# Designing a nanobody against a DUF2584 protein

The target was a DUF2584 domain-containing protein from Bacillales.

Target sequence: MGFSIEVNGEIVTHNQAERLGDRSFRLVKDGYHLYPLDSKVDIQIEEQKPPFGTAVITKVEWSSGWTTLFYELVSLSSVN

Starting nanobody, numbered sequentially along the chain: EVKLVESGGGLVQPGGSLRLSCAASGSTFSFFWMGWYRQTPGKQRDLVADIGRSGSTNYGDSVKGRFTISRDNTKNTVYLQMNSLKPEDTAVYYCYGVDQRLEKYWGQGTQVTVSS

All structures and outcomes here were computed rather than measured, so each gain or loss in binding is a prediction from a modelled interface.

## W33L, R53T and N58R

Together, W33L, R53T and N58R gave a predicted gain over the starting nanobody, which had no reliable placement on the target. In CDR1, Leu33 now lay against the target's Arg23. In CDR2, Thr53 made side-chain and backbone hydrogen bonds with target Asp22, while Arg58 bonded to the backbone of target Val74 and leaned on Arg23 despite their like charges. Their contributions could not be separated, and all three were kept in the new parent, the base for further mutations.

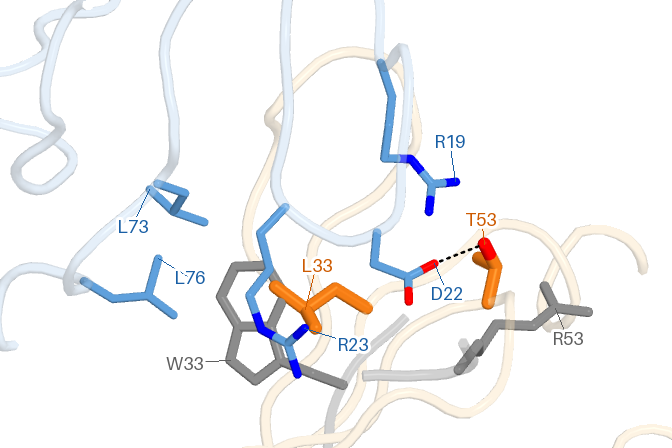
W33L and R53T near target Asp22 and Arg23, with old side chains gray, new ones orange and target residues blue. Dashes in these pictures mark polar contacts in a single prediction; the text follows the consensus of the predictions, so the two can differ.

## G55N, T57W and Q100Y

Adding G55N, T57W and Q100Y brought a large predicted loss. The parent's Gly55 and Thr57 had only grazed target Asp22 and Arg23, and Gln100 had bonded backbone to backbone with target Arg19. The design had no convincing binding mode, possibly because larger residues crowded CDR2, and was dropped.

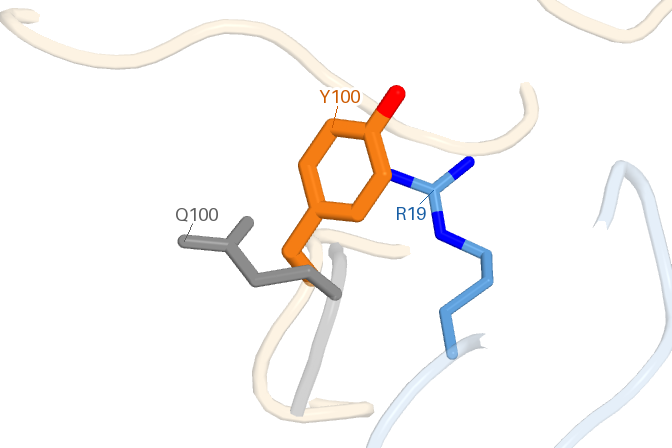
Q100Y laid onto the parent's pose, beside target Arg19.

## G52L and K104S

G52L with K104S produced a large predicted loss, and the parent stayed. Binder Gly52 had sat lightly against target Asp22 and Arg23, while Lys104 had rested on target Phe52 and bonded to its backbone and that of Ser77. Leucine may not have fitted in place of glycine, but either mutation could have unsettled the complex.

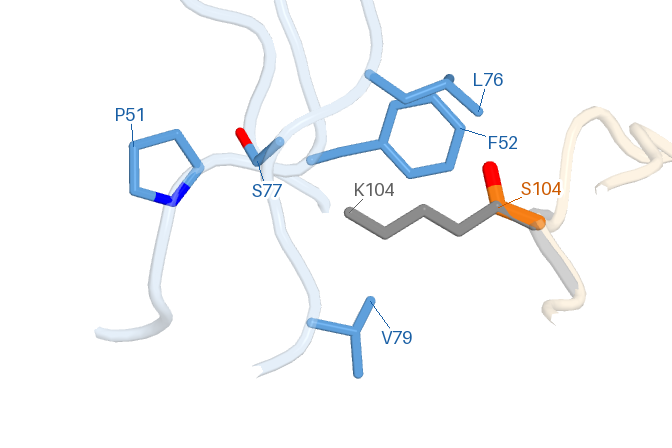
K104S overlaid on the parent's pose, near target Phe52 and Ser77.

## L33M, D99Y and R101Y

A large predicted loss followed L33M, D99Y and R101Y, so none was kept. They replaced the leucine on target Arg23 and two charged CDR3 residues that had merely brushed target Ala17, Arg19 and Phe25. With no dependable model of the new complex, the contacts did not identify a cause.

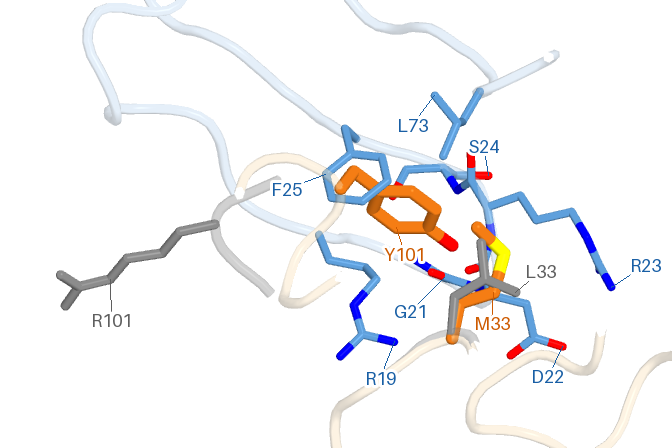
L33M and R101Y laid onto the parent's pose, with target Arg19, Arg23 and Phe25.

## L33Q, G52I and S54A

The design carrying L33Q, G52I and S54A was set aside after a large predicted loss. It made the binder's contact with target Arg23 polar, added bulk at Gly52 and removed the Ser54 hydroxyl that had bonded to target Asp22. Any of these might explain why it no longer docked convincingly.

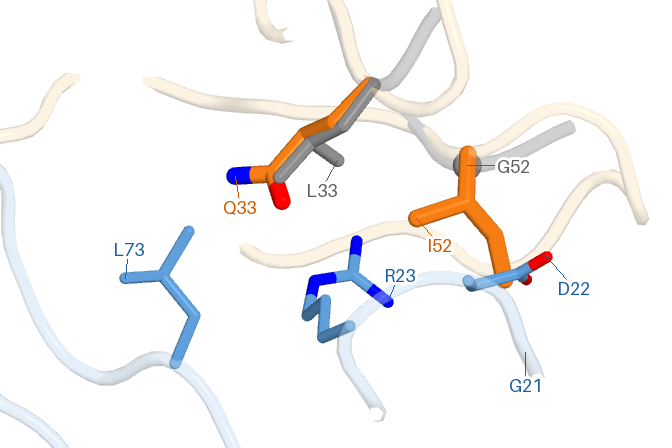
L33Q and G52I superimposed on the parent's pose, near target Asp22 and Arg23.

## L33I and S54R

Pairing L33I with S54R led to a large predicted loss, leaving the parent unchanged. Arginine might seem a natural partner for target Asp22, but it probably could not reproduce serine's short-range hydrogen bond. Isoleucine's different branching may also have disturbed the fit against target Arg23.

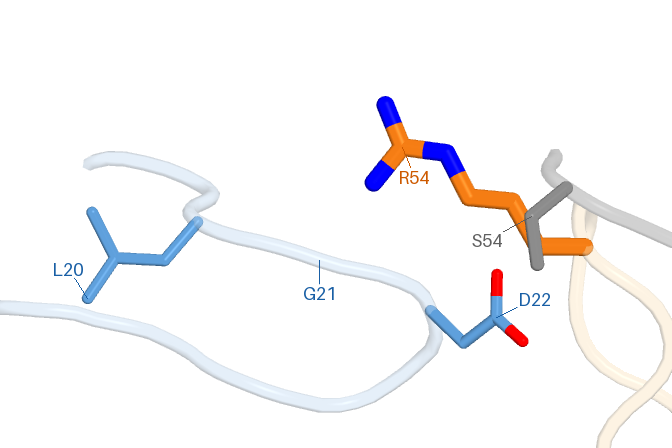
S54R beside target Gly21 and Asp22.

## S56Q

S56Q alone caused a large predicted loss. Binder Ser56 had hydrogen-bonded to both Asp22 and Arg23 of the target, whereas the glutamine design found no reliable position. Glutamine also forms hydrogen bonds, so serine's short reach probably mattered more than polarity alone. Serine stayed.

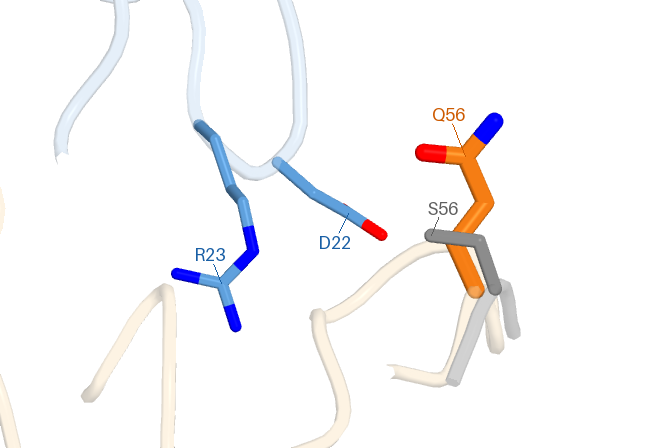
S56Q with target Asp22 and Arg23.

## Y96L, Q100D and L102E

Y96L, Q100D and L102E, all in CDR3, yielded a predicted gain and were carried forward. Leu96 preserved tyrosine's contact with target Leu76. Asp100 kept the backbone bond to target Arg19 and now also lay against that oppositely charged residue.

Glu102 gave up leucine's contacts with target Ile43 and Leu73 but stayed against Ala17, Phe25, Phe52 and Tyr71, adding a hydrogen bond to the tyrosine. Glutamate may suit this largely aromatic patch because its methylenes can pack while its carboxylate meets a hydroxyl.

Elsewhere, binder Arg45 reached target Ser78, binder Asp50 lost a backbone bond with target Arg23, and binder Val98 and Trp106 came off target Leu76.

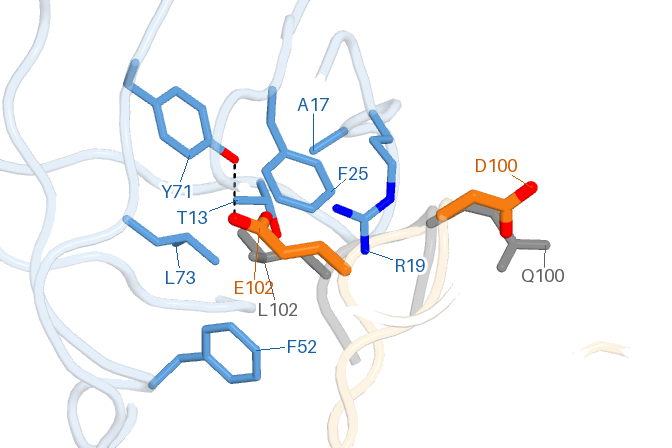
L102E and Q100D among target Arg19, Phe25, Phe52 and Tyr71.

## L33W, R58N and E102L

Restoring three starting residues through L33W, R58N and E102L meant a large predicted loss. The design removed two side chains that had flanked target Arg23, including the arginine bonded to the backbone of target Leu73 and Val74, as well as the partner of target Tyr71. It had no credible pose and was discarded.

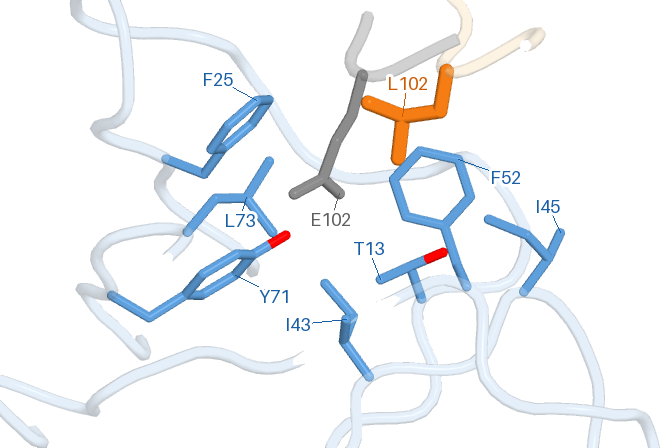
E102L with target Phe25, Phe52 and Tyr71.

## S54A

On its own, S54A gave a large predicted loss and was rejected. Binder Ser54 had held target Asp22 through side-chain and backbone hydrogen bonds. Alanine lacks only the hydroxyl, yet the complex became uncertain, suggesting that this group helped anchor CDR2.

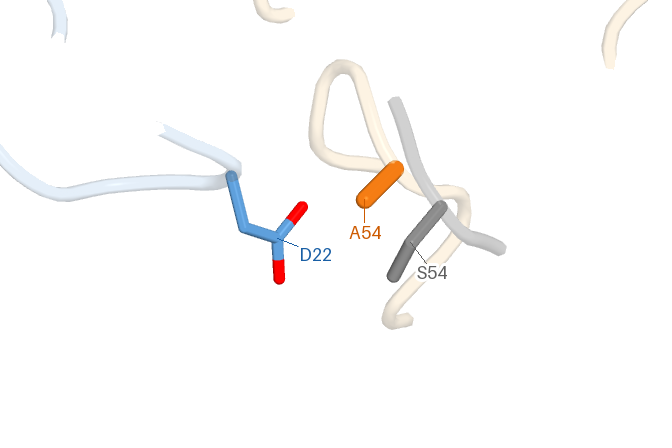
S54A next to target Asp22.

## L33W

The single reversion L33W was enough for a large predicted loss. Leucine had fitted against target Arg23, and the broad, rigid indole presumably could not occupy that space in the same way. No clear binding mode remained, and the parent kept Leu33.

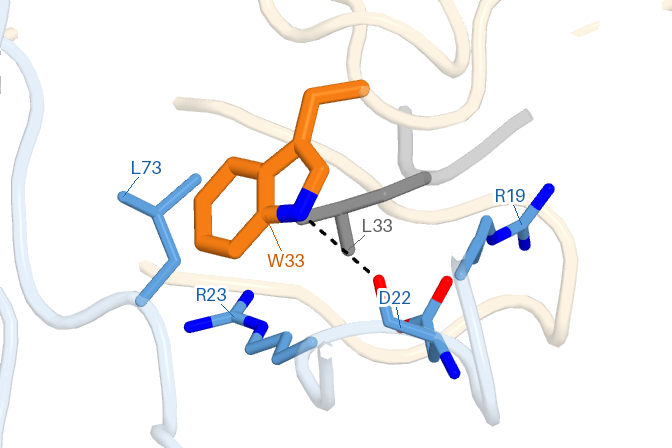
L33W near target Arg19, Asp22 and Arg23.

## F31G and F32N

A predicted gain came from F31G and F32N, which both entered the parent. The two CDR1 phenylalanines had only skimmed target Arg19. Asn32 remained just as peripheral, but Gly31 formed a backbone hydrogen bond with that arginine. Shedding the rings may have let the main chain approach more closely.

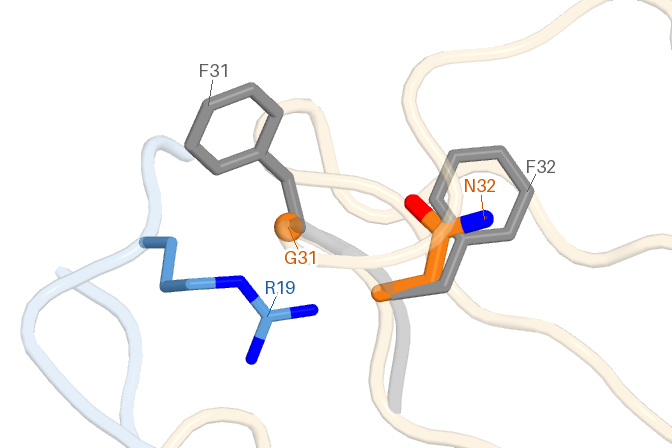
F31G and F32N beside target Arg19.

## L33W alongside Gly31 and Asn32

In the new parent, L33W again resulted in a large predicted loss and was not kept. Replacing the leucine on target Arg23 left the docking unresolved, so smaller neighbours in CDR1 had apparently not made room for tryptophan.

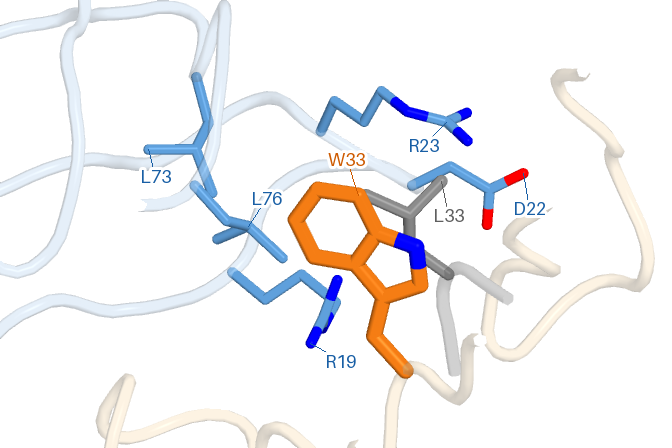
L33W with target Arg23, Leu73 and Leu76.

## L33V and L96I

L33V and L96I added up to a large predicted loss, and both leucines stayed. Binder Leu33 had rested on target Arg23, and binder Leu96 on target Leu76. Both replacements were hydrophobic but branched nearer the backbone, which suggested that shape mattered at one or both sites.

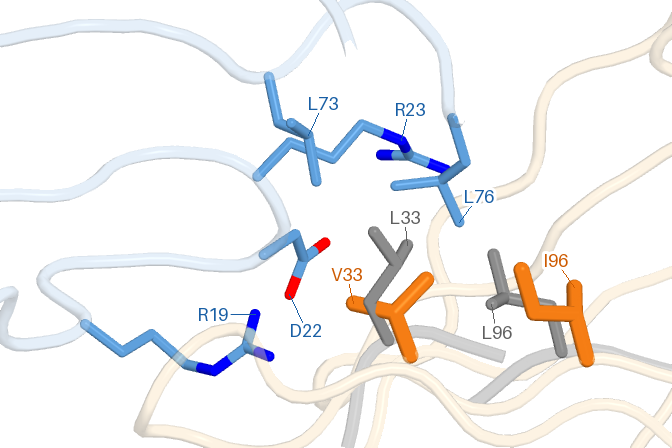
L33V and L96I near target Arg23 and Leu76.

## K104V

K104V delivered a predicted gain and was adopted. Valine kept lysine's packing against target Phe52 and Leu76 but lost its hydrogen bonds to Phe52 and Ser77. Binder Arg58 also lost its bond to the backbone of target Leu73. A compact nonpolar residue may have suited this hydrophobic surface better than a flexible, charged one that is costly to desolvate.

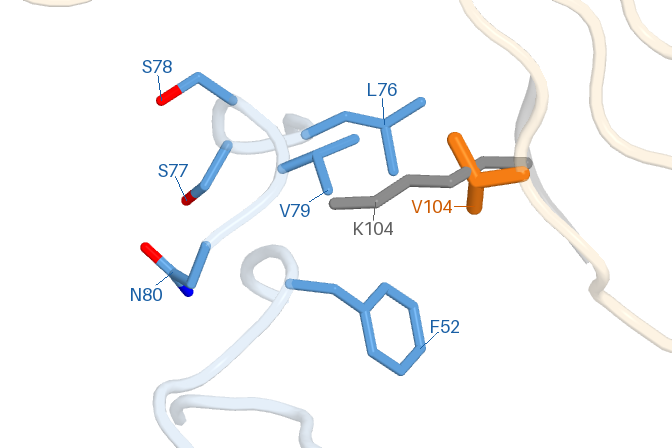
K104V with target Phe52, Leu76 and Ser77.

## R101N

With R101N came a predicted loss. In this parent, Arg101 had formed a salt bridge with target Glu18, whereas the shorter, neutral asparagine only brushed target Ala17. Binder Gly31 also lost its bond to target Arg19. The missing charge pair was the likeliest cause, and arginine was retained.

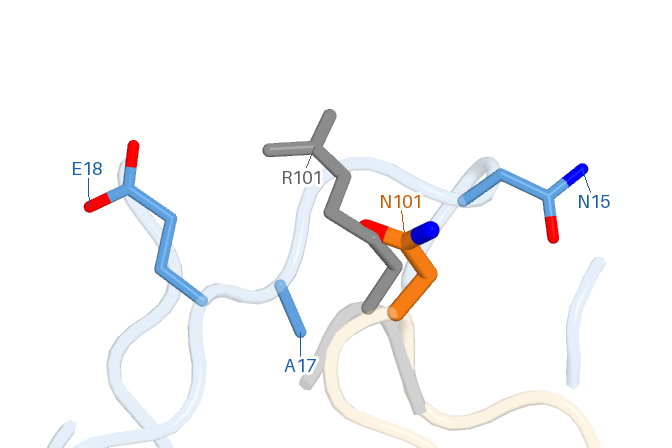
R101N beside target Ala17 and Glu18.

## F29V and E103N

F29V and E103N together made for a predicted gain and joined the parent. Binder position 29 had no lasting target contact before or after, and Asn103 lost glutamate's faint touch on target Asn15. The bond from binder Gly31 to target Arg19 disappeared, as did the packing of binder Val104 on target Leu76. The contacts did not explain this improvement.

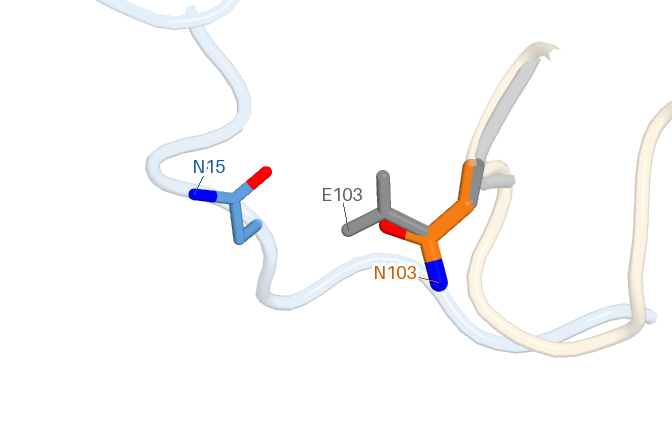
E103N near target Asn15.

## R58K, V98A and D99Y

Combining R58K, V98A and D99Y incurred a large predicted loss, so the parent stood. Binder Arg58 had engaged target Arg23 and Val74. Binder Val98 and Asp99 had made backbone bonds with target Arg19, with the valine also against target Phe25. Lost packing or a distorted CDR3 could account for the lack of a trustworthy pose, but no mutation could be singled out.

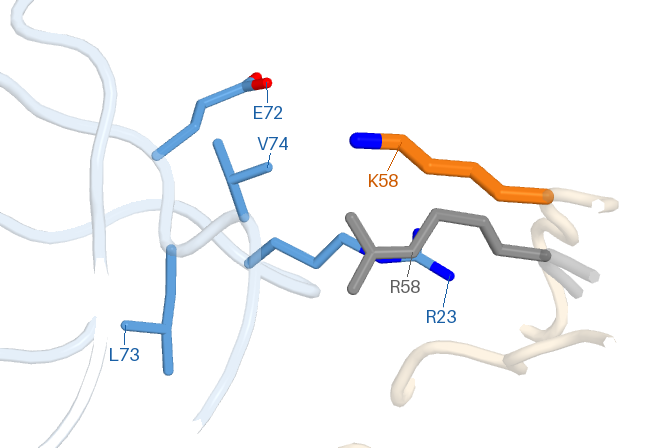
R58K with target Arg23, Leu73 and Val74.

## T53N and R58D

T53N with R58D showed a predicted loss and was not carried forward. Asn53 preserved the contact with target Arg19 and the backbone bond with target Asp22, but lacked threonine's side-chain bond. Asp58 no longer reached target Val74 and scarcely met target Arg23. Reach and hydrogen bonding seemed to count for more than a complementary charge.

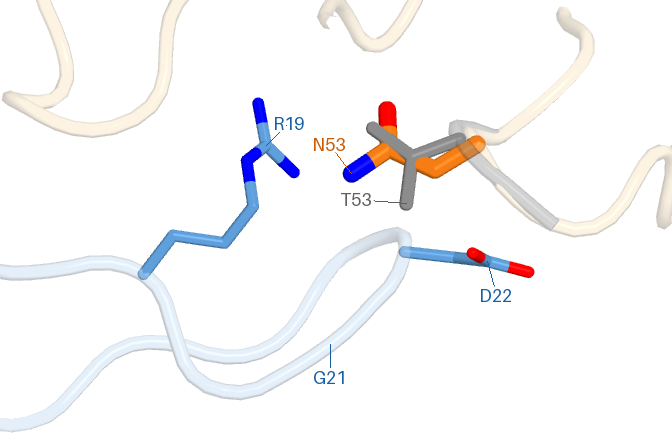
T53N beside target Arg19 and Asp22.

## The accumulated mutations

The best design carried F29V, F31G, F32N, W33L, R53T, N58R, Y96L, Q100D, L102E, E103N and K104V. It had a confidently modelled interface and a large predicted gain over the start.

Final sequence: EVKLVESGGGLVQPGGSLRLSCAASGSTVSGNLMGWYRQTPGKQRDLVADIGTSGSTRYGDSVKGRFTISRDNTKNTVYLQMNSLKPEDTAVYYCLGVDDRENVYWGQGTQVTVSS

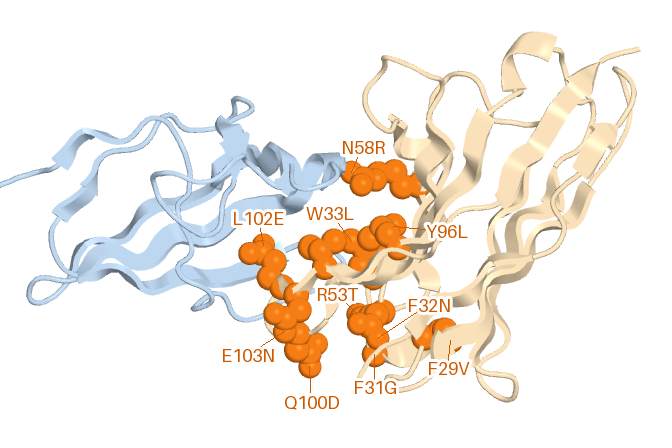
The whole final complex, with the target pale blue, the binder pale orange and side chains that differ from the start as orange spheres.

## What the predictions favored

At the target's Asp22–Arg23 loop, the predictions favored short hydroxyl side chains at binder positions 53, 54 and 56, and leucine at 33. Single mutations supported Leu33, Ser54 and Ser56 most directly. In the final model, binder Asp50 formed a salt bridge with target Arg23, and the long Arg58 reached the backbone of target Val74.

In CDR3, the favored design matched charges, pairing Asp100 with target Arg19 and Arg101 with target Glu18, while residues 98 to 100 held Arg19 through backbone bonds. The target's strands took mostly nonpolar packing: binder Tyr37, Leu96 and Trp106 on Leu76, binder Val98 on Phe25, and binder Val104 on Phe52. Binder Glu102 supplied a polar tip for target Tyr71.

The clearest things to avoid in the binder were tryptophan at 33, removing the hydroxyl at 54, lengthening the side chain at 56 and giving up the salt bridge at 101. Bulk at Gly52 or Gly55 and tyrosine at 99 also accompanied large predicted losses, though only in combination with other mutations.